The target is nitrogen regulation protein NR(II) from Enterobacterales.

Target sequence: MATGTQPDAGQILNSLINSILLVDDELAVHYANPAAQQLLAQSARKLFGTPLPELLSYFSLNIGLMRESLEAGQGFTDNEVTLVIDGRSHILSLTAQRLPDNFILLEMARWITSAA

Starting minibinder sequence: SPQSELAIRILERIAYGLGRENGVSEEDVEELVRFLEERRDSLSFAESLRLITEFIAALAAELNQ

Here is the predicted structure of the unmutated complex.
């Protein structure tokens, strides 16, 4: 018998967890947490080694500007990144940080008030 | 250069996340994390990341037979 499931507060809070991606200098994905896998509509296996822009039909991130900021030793933030995957549009806040060995940590947060 | 505290925390987060995704016990992930912590001055970030992914994949393969 199928039953409806109502998430508890912990499940609701977990659905607000940011999407985490670890990419290299070519933006190839090395790690994606479950939130990122859901956002990108791809399993971790499909994501691994794939350049992030190749996964998206649209990605408004200014990669050049991001790289310039990271090379200057600064973090990077864009509060209105648009990406489209599987015909679905998302408006996100994105932060980027340089990690050792030329890795980049990308964190993306959904804007609840900007969802259409 | 030794890995920063931020880099270490990110590696630990990845290890625990991958463990959960693949059904690897928290105890096995804790052992991996301790292994990496003890070697933080001698392992690069890239080496640590590779060890995490390989260790978790190996244990996951064992679970699936």
């Amino acid at each position: 018998m199928a039953t409806g499931t109502q998430p508890d507060a912990g499940q609701i809070l977990n659905s607000l967890i940011n999407s985490i991606l670890l990419v290299d200098d070519e933006l190839a994905v090395h790690y994606a947490n479950p939130a990122a896998q859901q956002l990108l509509a791809q399993s971790a296996r499909k994501l691994f080694g794939t350049p992030l822009p190749e996964l998206l039909s649209y990605f408004s991130l200014n990669i050049g500007l991001m790289r310039e900021s990271l090379e200057a030793g600064q973090g990077f933030t864009d509060n209105e990144v648009t990406l489209v995957i599987d015909g679905r549009s998302h408006i996100l806040s994105l932060t980027a940080q340089r990690l050792p060995d030329n890795f980049i940590l990308l964190e993306m947060a959904r804007w609840i008030t900007s969802a259409a | 250069s030794p890995q920063s505290e931020l880099a270490i925390r990110i590696l630990e987060r990845i290890a625990y996340g991958l463990g959960r995704e693949n059904g690897v016990s928290e105890e096995d992930v804790e052992e991996l994390v301790r292994f990496l912590e003890e070697r933080r001055d001698s392992l690069s970030f890239a080496e640590s990341l590779r060890l995490i992914t390989e260790f978790i994949a190996a244990l996951a393969a064992e679970l699936n037979q």

Every structure and outcome here comes from computer prediction, and none has been measured in an experiment.

## Variant 1: position 13

Arg13, in the binder's first helix, has no steady contact with the target. What happens on changing arginine 13 to isoleucine?

Prediction: Computed binding goes up sharply, and this variant becomes the current lead. Ile13 packs against the target's Pro7, and the binder shifts its pose. A compact hydrophobic side chain probably suits the proline ring better than a long, charged one, though the shift may also contribute.

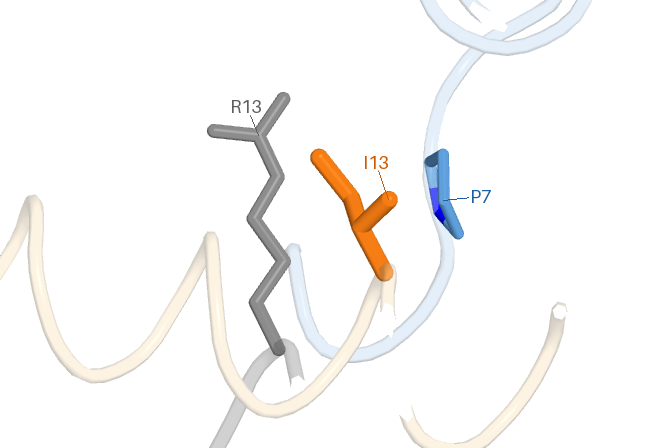
Arginine 13 to isoleucine beside the target's Pro7, with the old side chain in gray, the new one in orange and target residues in blue. Here and below, any dashes link polar atoms that lie close in one sampled model; only those that persist from model to model count as bonds in the text.

## Variant 2: position 35

Phe35, in the binder's second helix, makes no lasting contact with the target. Does changing phenylalanine 35 to tyrosine matter?

Prediction: Computed binding is about the same, so the current lead stays. Tyr35 also lies clear of the target, which probably leaves its added hydroxyl with nothing to contribute.

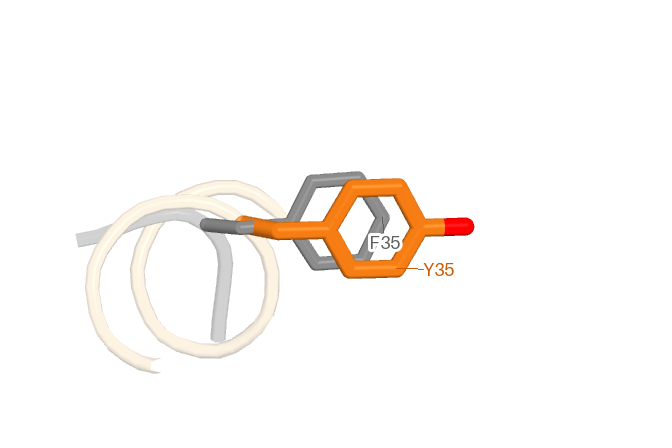
Phenylalanine 35 to tyrosine, with no target residue close enough to be drawn.

## Variant 3: position 3

Gln3, in a loop at the start of the binder, has no regular partner on the target. What does changing glutamine 3 to glutamate do?

Prediction: The edit is predicted to be harmless but no real help, and it is not kept. The pose shifts, and Glu3 forms a salt bridge with the target's Arg98 and packs against its Leu99 and Pro100. The binder's Leu6 also reaches the target's Gln97. These added contacts do not explain the flat result, although an exposed salt bridge often gains little over contact with water.

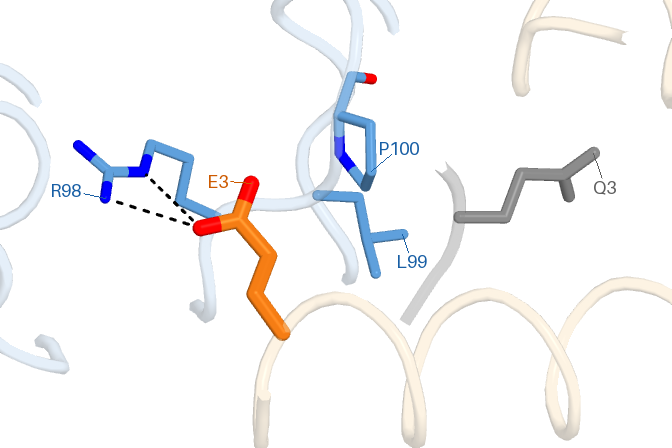
Glutamine 3 to glutamate near the target's Arg98, Leu99 and Pro100, with the old binder laid onto the new pose.

## Variant 4: positions 21 and 46

The binder's Glu21, in the first helix, packs against the target's Pro34 and hydrogen-bonds to its Gln37. Ala46, in the binder's third helix, rests on the target's Asp101 and makes a backbone hydrogen bond to it. How does the design fare with glutamate 21 to phenylalanine and alanine 46 to valine?

Prediction: It comes out far behind in the prediction and is dropped. No reliable bound arrangement emerges. The large ring may fit poorly at position 21, or valine may crowd the target's loop, but the two effects cannot be separated.

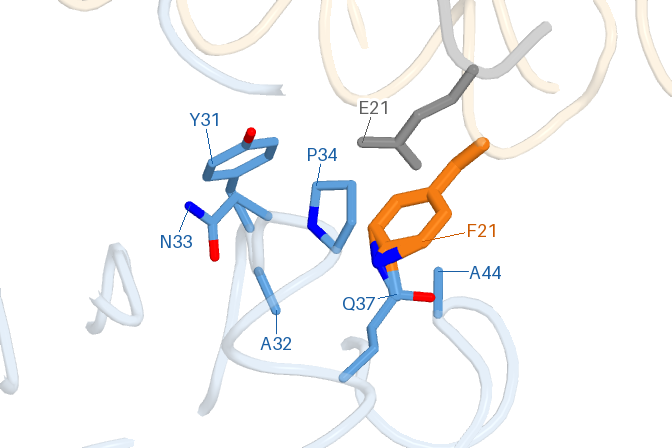
Glutamate 21 to phenylalanine near the target's Tyr31, Pro34, Gln37 and Ala44.

## Variant 5: position 53

Thr53, in the binder's third helix, does not consistently touch the target. What follows from changing threonine 53 to tyrosine?

Prediction: The variant is predicted to bind more tightly and becomes the current lead. Tyr53 packs against the target's Phe48 and hydrogen-bonds to the backbone of its His30, while the binder's Leu6 gains contact with the target's Gln97. Tyrosine probably spans a gap that threonine cannot, offering both an aromatic surface and a polar tip.

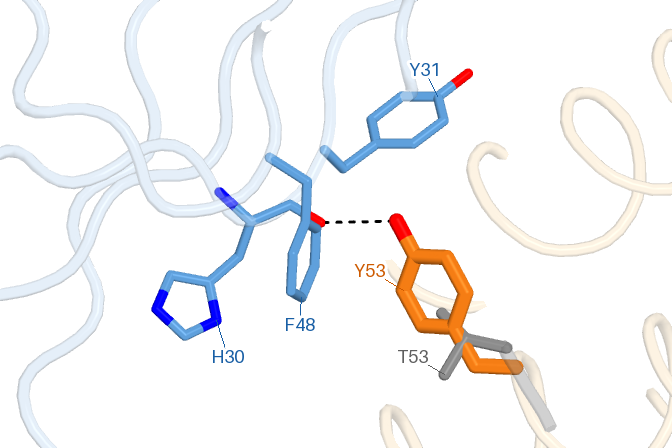
Threonine 53 to tyrosine with the target's His30, Tyr31 and Phe48.

## Variant 6: position 14

Ile14, in the binder's first helix, packs against Tyr31 on a target strand. What is the effect of changing isoleucine 14 to leucine?

Prediction: Computed binding goes down steeply, and Ile14 stays. Leu14 still touches the target's Tyr31, so the contacts alone do not explain the drop. Leucine branches farther from the backbone than isoleucine, and that shape may fit less well.

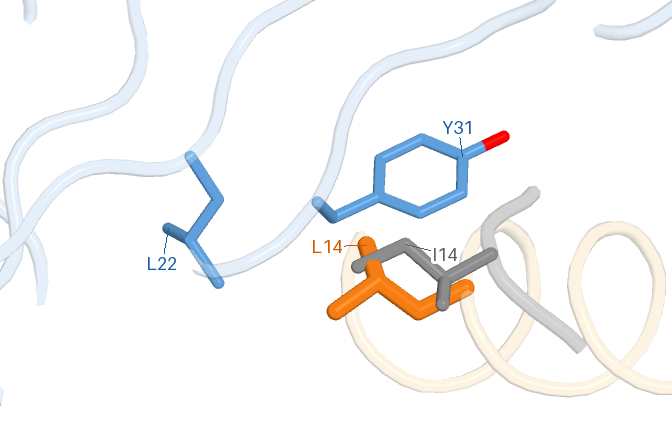
Isoleucine 14 to leucine beside the target's Leu22 and Tyr31.

## Variant 7: positions 44 and 49

The binder's Ser44, in a loop, only grazes the target's Asp101. Its Leu49, in the third helix, packs against the target's Leu22 and Phe103. What comes of serine 44 to asparagine together with leucine 49 to glutamine?

Prediction: The pair is predicted to be very harmful and is not kept. The binder has no dependable placement on the target. A polar amide against two hydrophobic residues is a plausible cause, but Asn44 may share the responsibility.

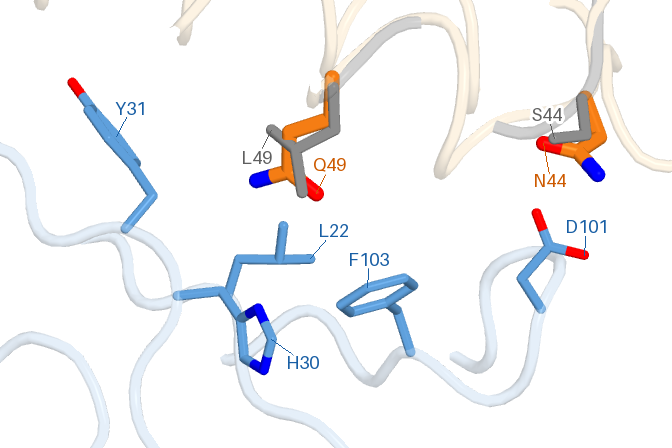
Leucine 49 to glutamine and serine 44 to asparagine near the target's Leu22, Asp101 and Phe103, with the variant laid onto the earlier design's pose.

## Variant 8: position 45

Phe45, in the binder's third helix, packs against the target's Leu22, Leu99, Pro100 and Phe103, and its backbone hydrogen-bonds to the target's Asp101. How does phenylalanine 45 to valine compare?

Prediction: This variant is predicted to bind much more weakly, so Phe45 stays. Val45 keeps the backbone bond and still touches Pro100 and Phe103, but loses both leucines. The binder's Ser44 gains a hydrogen bond to the target's Asp101, and its Ala46 meets the target's Phe103. Those gains apparently cannot compensate for the hydrophobic space the ring leaves empty.

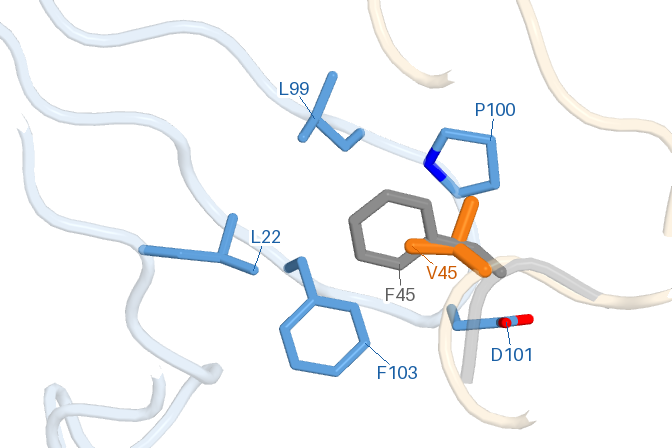
Phenylalanine 45 to valine among the target's Leu22, Leu99, Pro100, Asp101 and Phe103.

## Variant 9: positions 49 and 53

The binder's Leu49 lies against the target's Leu22 and Phe103, while its Tyr53 touches the target's Phe48 and bonds to the His30 backbone. What happens with leucine 49 to isoleucine and tyrosine 53 to phenylalanine?

Prediction: Computed binding goes down a long way, and neither edit is kept. Ile49 retains Leu22 but loses Phe103. Phe53, lacking the hydroxyl, loses the hydrogen bond and packs against the target's Tyr31 instead of Phe48. Either change, or both, could account for the drop.

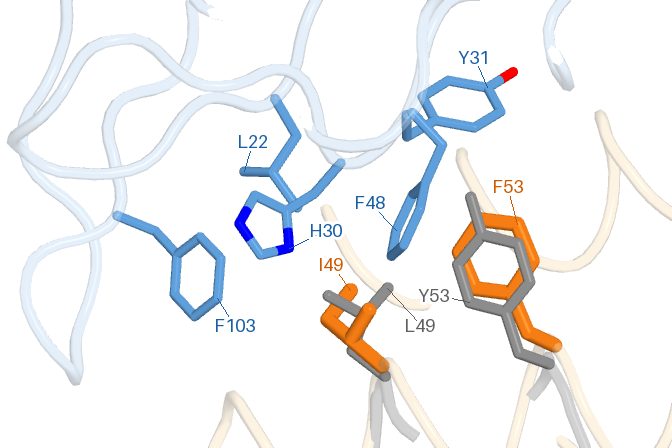
Tyrosine 53 to phenylalanine and leucine 49 to isoleucine with the target's Leu22, His30, Tyr31, Phe48 and Phe103.

## Variant 10: position 9

Arg9, in the binder's first helix, has no stable contact with the target. What does arginine 9 to valine bring?

Prediction: The variant comes out roughly level in the prediction, and the current lead stands. Val9 finds no steady partner either. A hydrophobic replacement for arginine probably helps only where it has something to pack against.

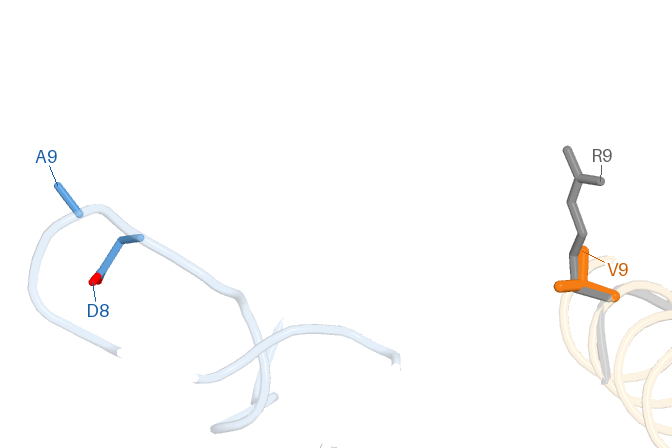
Arginine 9 to valine near the target's Asp8 and Ala9.

## Variant 11: position 18

Leu18, in the binder's first helix, packs against the target's Tyr31. How does the design respond to leucine 18 to aspartate?

Prediction: The edit is predicted to be severely harmful, so Leu18 stays. The bound structure becomes uncertain. Aspartate is short and charged, so it likely gives up hydrophobic packing on the tyrosine ring and is costly to shield from water.

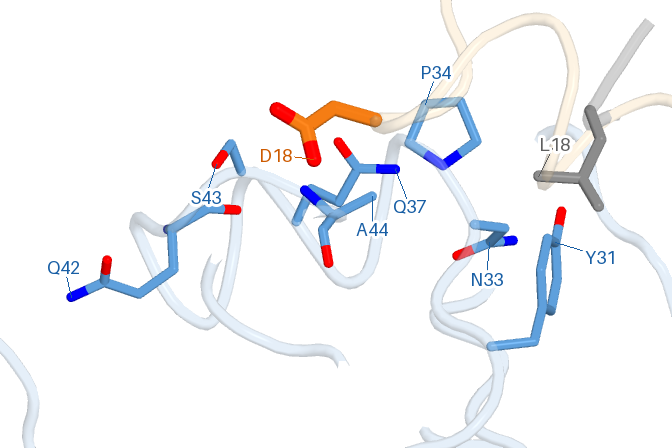
Leucine 18 to aspartate near the target's Tyr31, Pro34 and Gln37, with the variant laid onto the earlier design's pose.

## Variant 12: positions 18 and 49

In the current lead, Leu18 touches the target's Tyr31, and Leu49 touches the target's Leu22 and Phe103. What if leucine 18 to aspartate is combined with leucine 49 to threonine?

Prediction: The combination falls far behind in the prediction and is dropped, again without a trustworthy pose. Asp18 does this on its own, so the result says little about Thr49 beyond its failure to repair the loss.

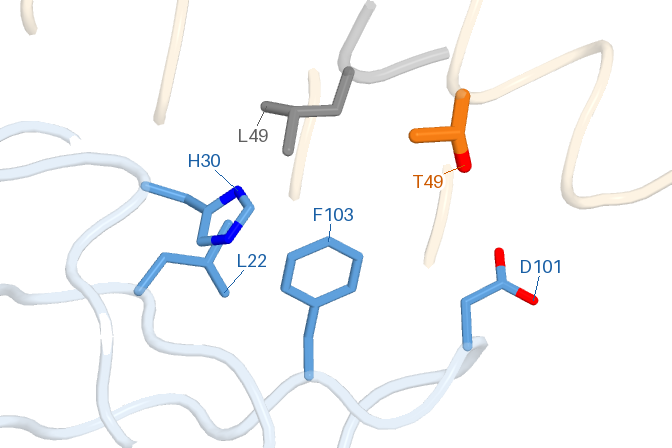
Leucine 49 to threonine near the target's Leu22, His30, Asp101 and Phe103, with the variant laid onto the earlier design's pose.

## Variant 13: position 14

The binder's Ile14 rests on the target's Tyr31. What is the result of changing isoleucine 14 to tryptophan?

Prediction: Much weaker binding is predicted, and the edit is not kept. No convincing complex forms. The bulky double ring probably lacks room, which agrees with the leucine result in suggesting that this position is selective about shape.

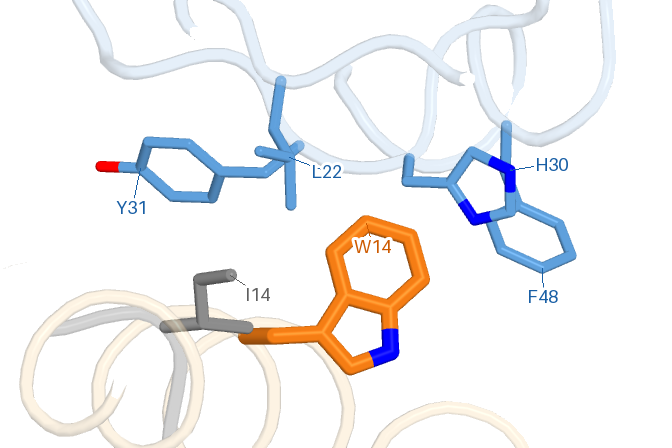
Isoleucine 14 to tryptophan near the target's Leu22, His30, Tyr31 and Phe48.

## Variant 14: positions 21 and 44

The binder's Glu21 touches the target's Pro34 and hydrogen-bonds to its Gln37, while the binder's Ser44 brushes the target's Asp101. What do glutamate 21 to threonine and serine 44 to alanine do together?

Prediction: Computed binding goes down heavily, and the current lead stays. The binder's position is too uncertain to read contacts from. Threonine is less suited to a helix than glutamate, and a serine just before a helix often stabilizes its first turn, so either edit could be responsible.

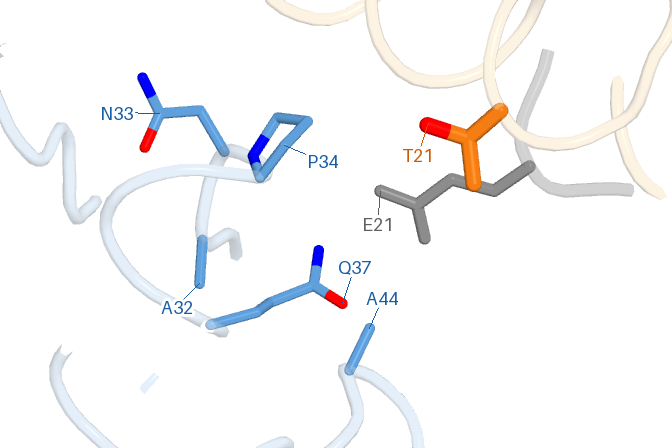
Glutamate 21 to threonine near the target's Pro34, Gln37 and Ala44.

## Variant 15: position 7

Ala7, in the binder's first helix, packs against the target's Pro100. Where does alanine 7 to isoleucine leave the design?

Prediction: It comes out behind in the prediction, so Ala7 stays. Ile7 still touches Pro100, but the binder's Leu6 loses the target's Gln97 and Leu99. The larger side chain may prop this end of the helix away from the target.

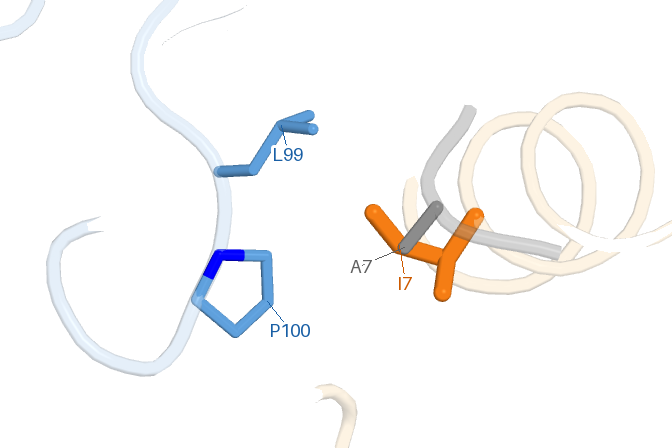
Alanine 7 to isoleucine beside the target's Leu99 and Pro100.

## Variant 16: positions 10 and 14

In the binder's first helix, Ile10 packs against the target's Leu99 and Leu105, and Ile14 against the target's Tyr31. What follows from isoleucine 10 to threonine with isoleucine 14 to valine?

Prediction: Computed binding goes up, and the variant becomes the current lead with both edits. Thr10 keeps Leu99 but loses Leu105, and Val14 still touches Tyr31. No added contact explains the gain, and neither edit can be credited alone. Both side chains are smaller yet keep isoleucine's branch next to the backbone, which may let the helix settle more comfortably.

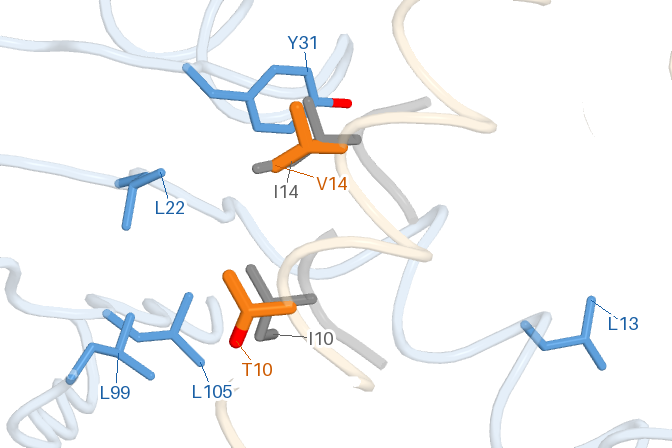
Isoleucine 10 to threonine and isoleucine 14 to valine with the target's Leu13, Leu22, Tyr31, Leu99 and Leu105.

## Variant 17: positions 21 and 37

In the current lead, Glu21 hydrogen-bonds to the target's Gln37, while the binder's own Glu37, in the second helix, has no steady target contact. What is the effect of glutamate 21 to alanine with glutamate 37 to serine?

Prediction: Computed binding is essentially unchanged, and the edits are not carried forward. Neither new residue holds a contact with the target, so the hydrogen bond appears dispensable in this design. The earlier losses involving position 21 may therefore reflect the particular replacements or their accompanying edits.

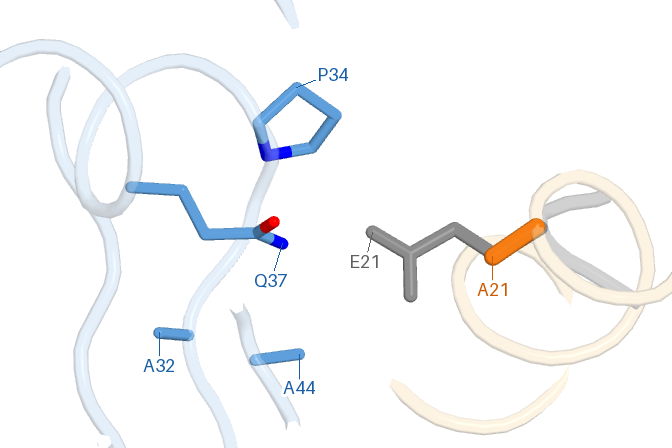
Glutamate 21 to alanine near the target's Ala32, Pro34, Gln37 and Ala44.

## The resulting design

Variant 16 is the best design overall, with a confidently modelled interface and far tighter predicted binding than the start. It carries isoleucine 10 to threonine, arginine 13 to isoleucine, isoleucine 14 to valine and threonine 53 to tyrosine.

Final sequence: SPQSELAIRTLEIVAYGLGRENGVSEEDVEELVRFLEERRDSLSFAESLRLIYEFIAALAAELNQ

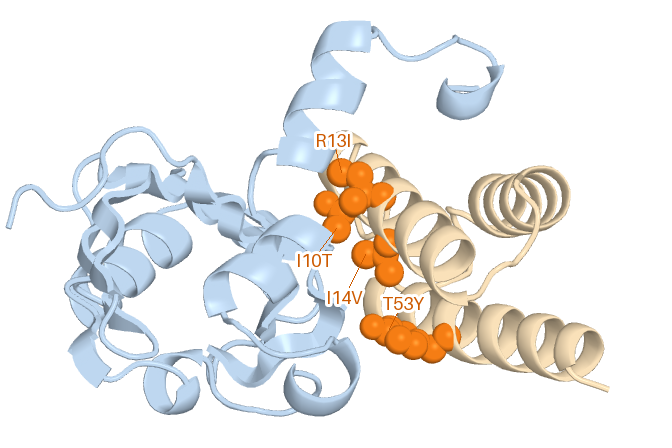
The whole final complex, with the target in pale blue, the binder in pale orange and the side chains that differ from the start as orange spheres.

## What this target wants

The predictions favor a largely hydrophobic interface carried by the binder's first and third helices. On the third, they favor a large aromatic residue at position 45, filling the space among the target's Leu22, Leu99, Pro100 and Phe103, with the backbone at 45 and 46 bonded to the target's Asp101. Tyrosine suits position 53, where it reaches the target's Phe48 and His30 backbone. Leucine is the safest choice at 49, although it is never edited alone.

On the first helix, the predictions favor leucine at 18 and a compact side chain branched next to the backbone at 14, both against the target's Tyr31. Valine at 14 does best when paired with threonine at 10. A small residue at 7 appears to let the binder's Leu6 reach the target's Gln97 and Leu99. Isoleucine at 13 brings a large predicted gain, though its contact with the target's Pro7 is not a steady feature of the final model.

The predictions argue against aspartate at 18, leucine or tryptophan at 14, added bulk at 7 and shrinking the side chain at 45. They give little weight to the salt bridge from position 3, the hydrogen bond from position 21, or the edits tried at binder positions 9, 35 and 37, which make no steady contact with the target.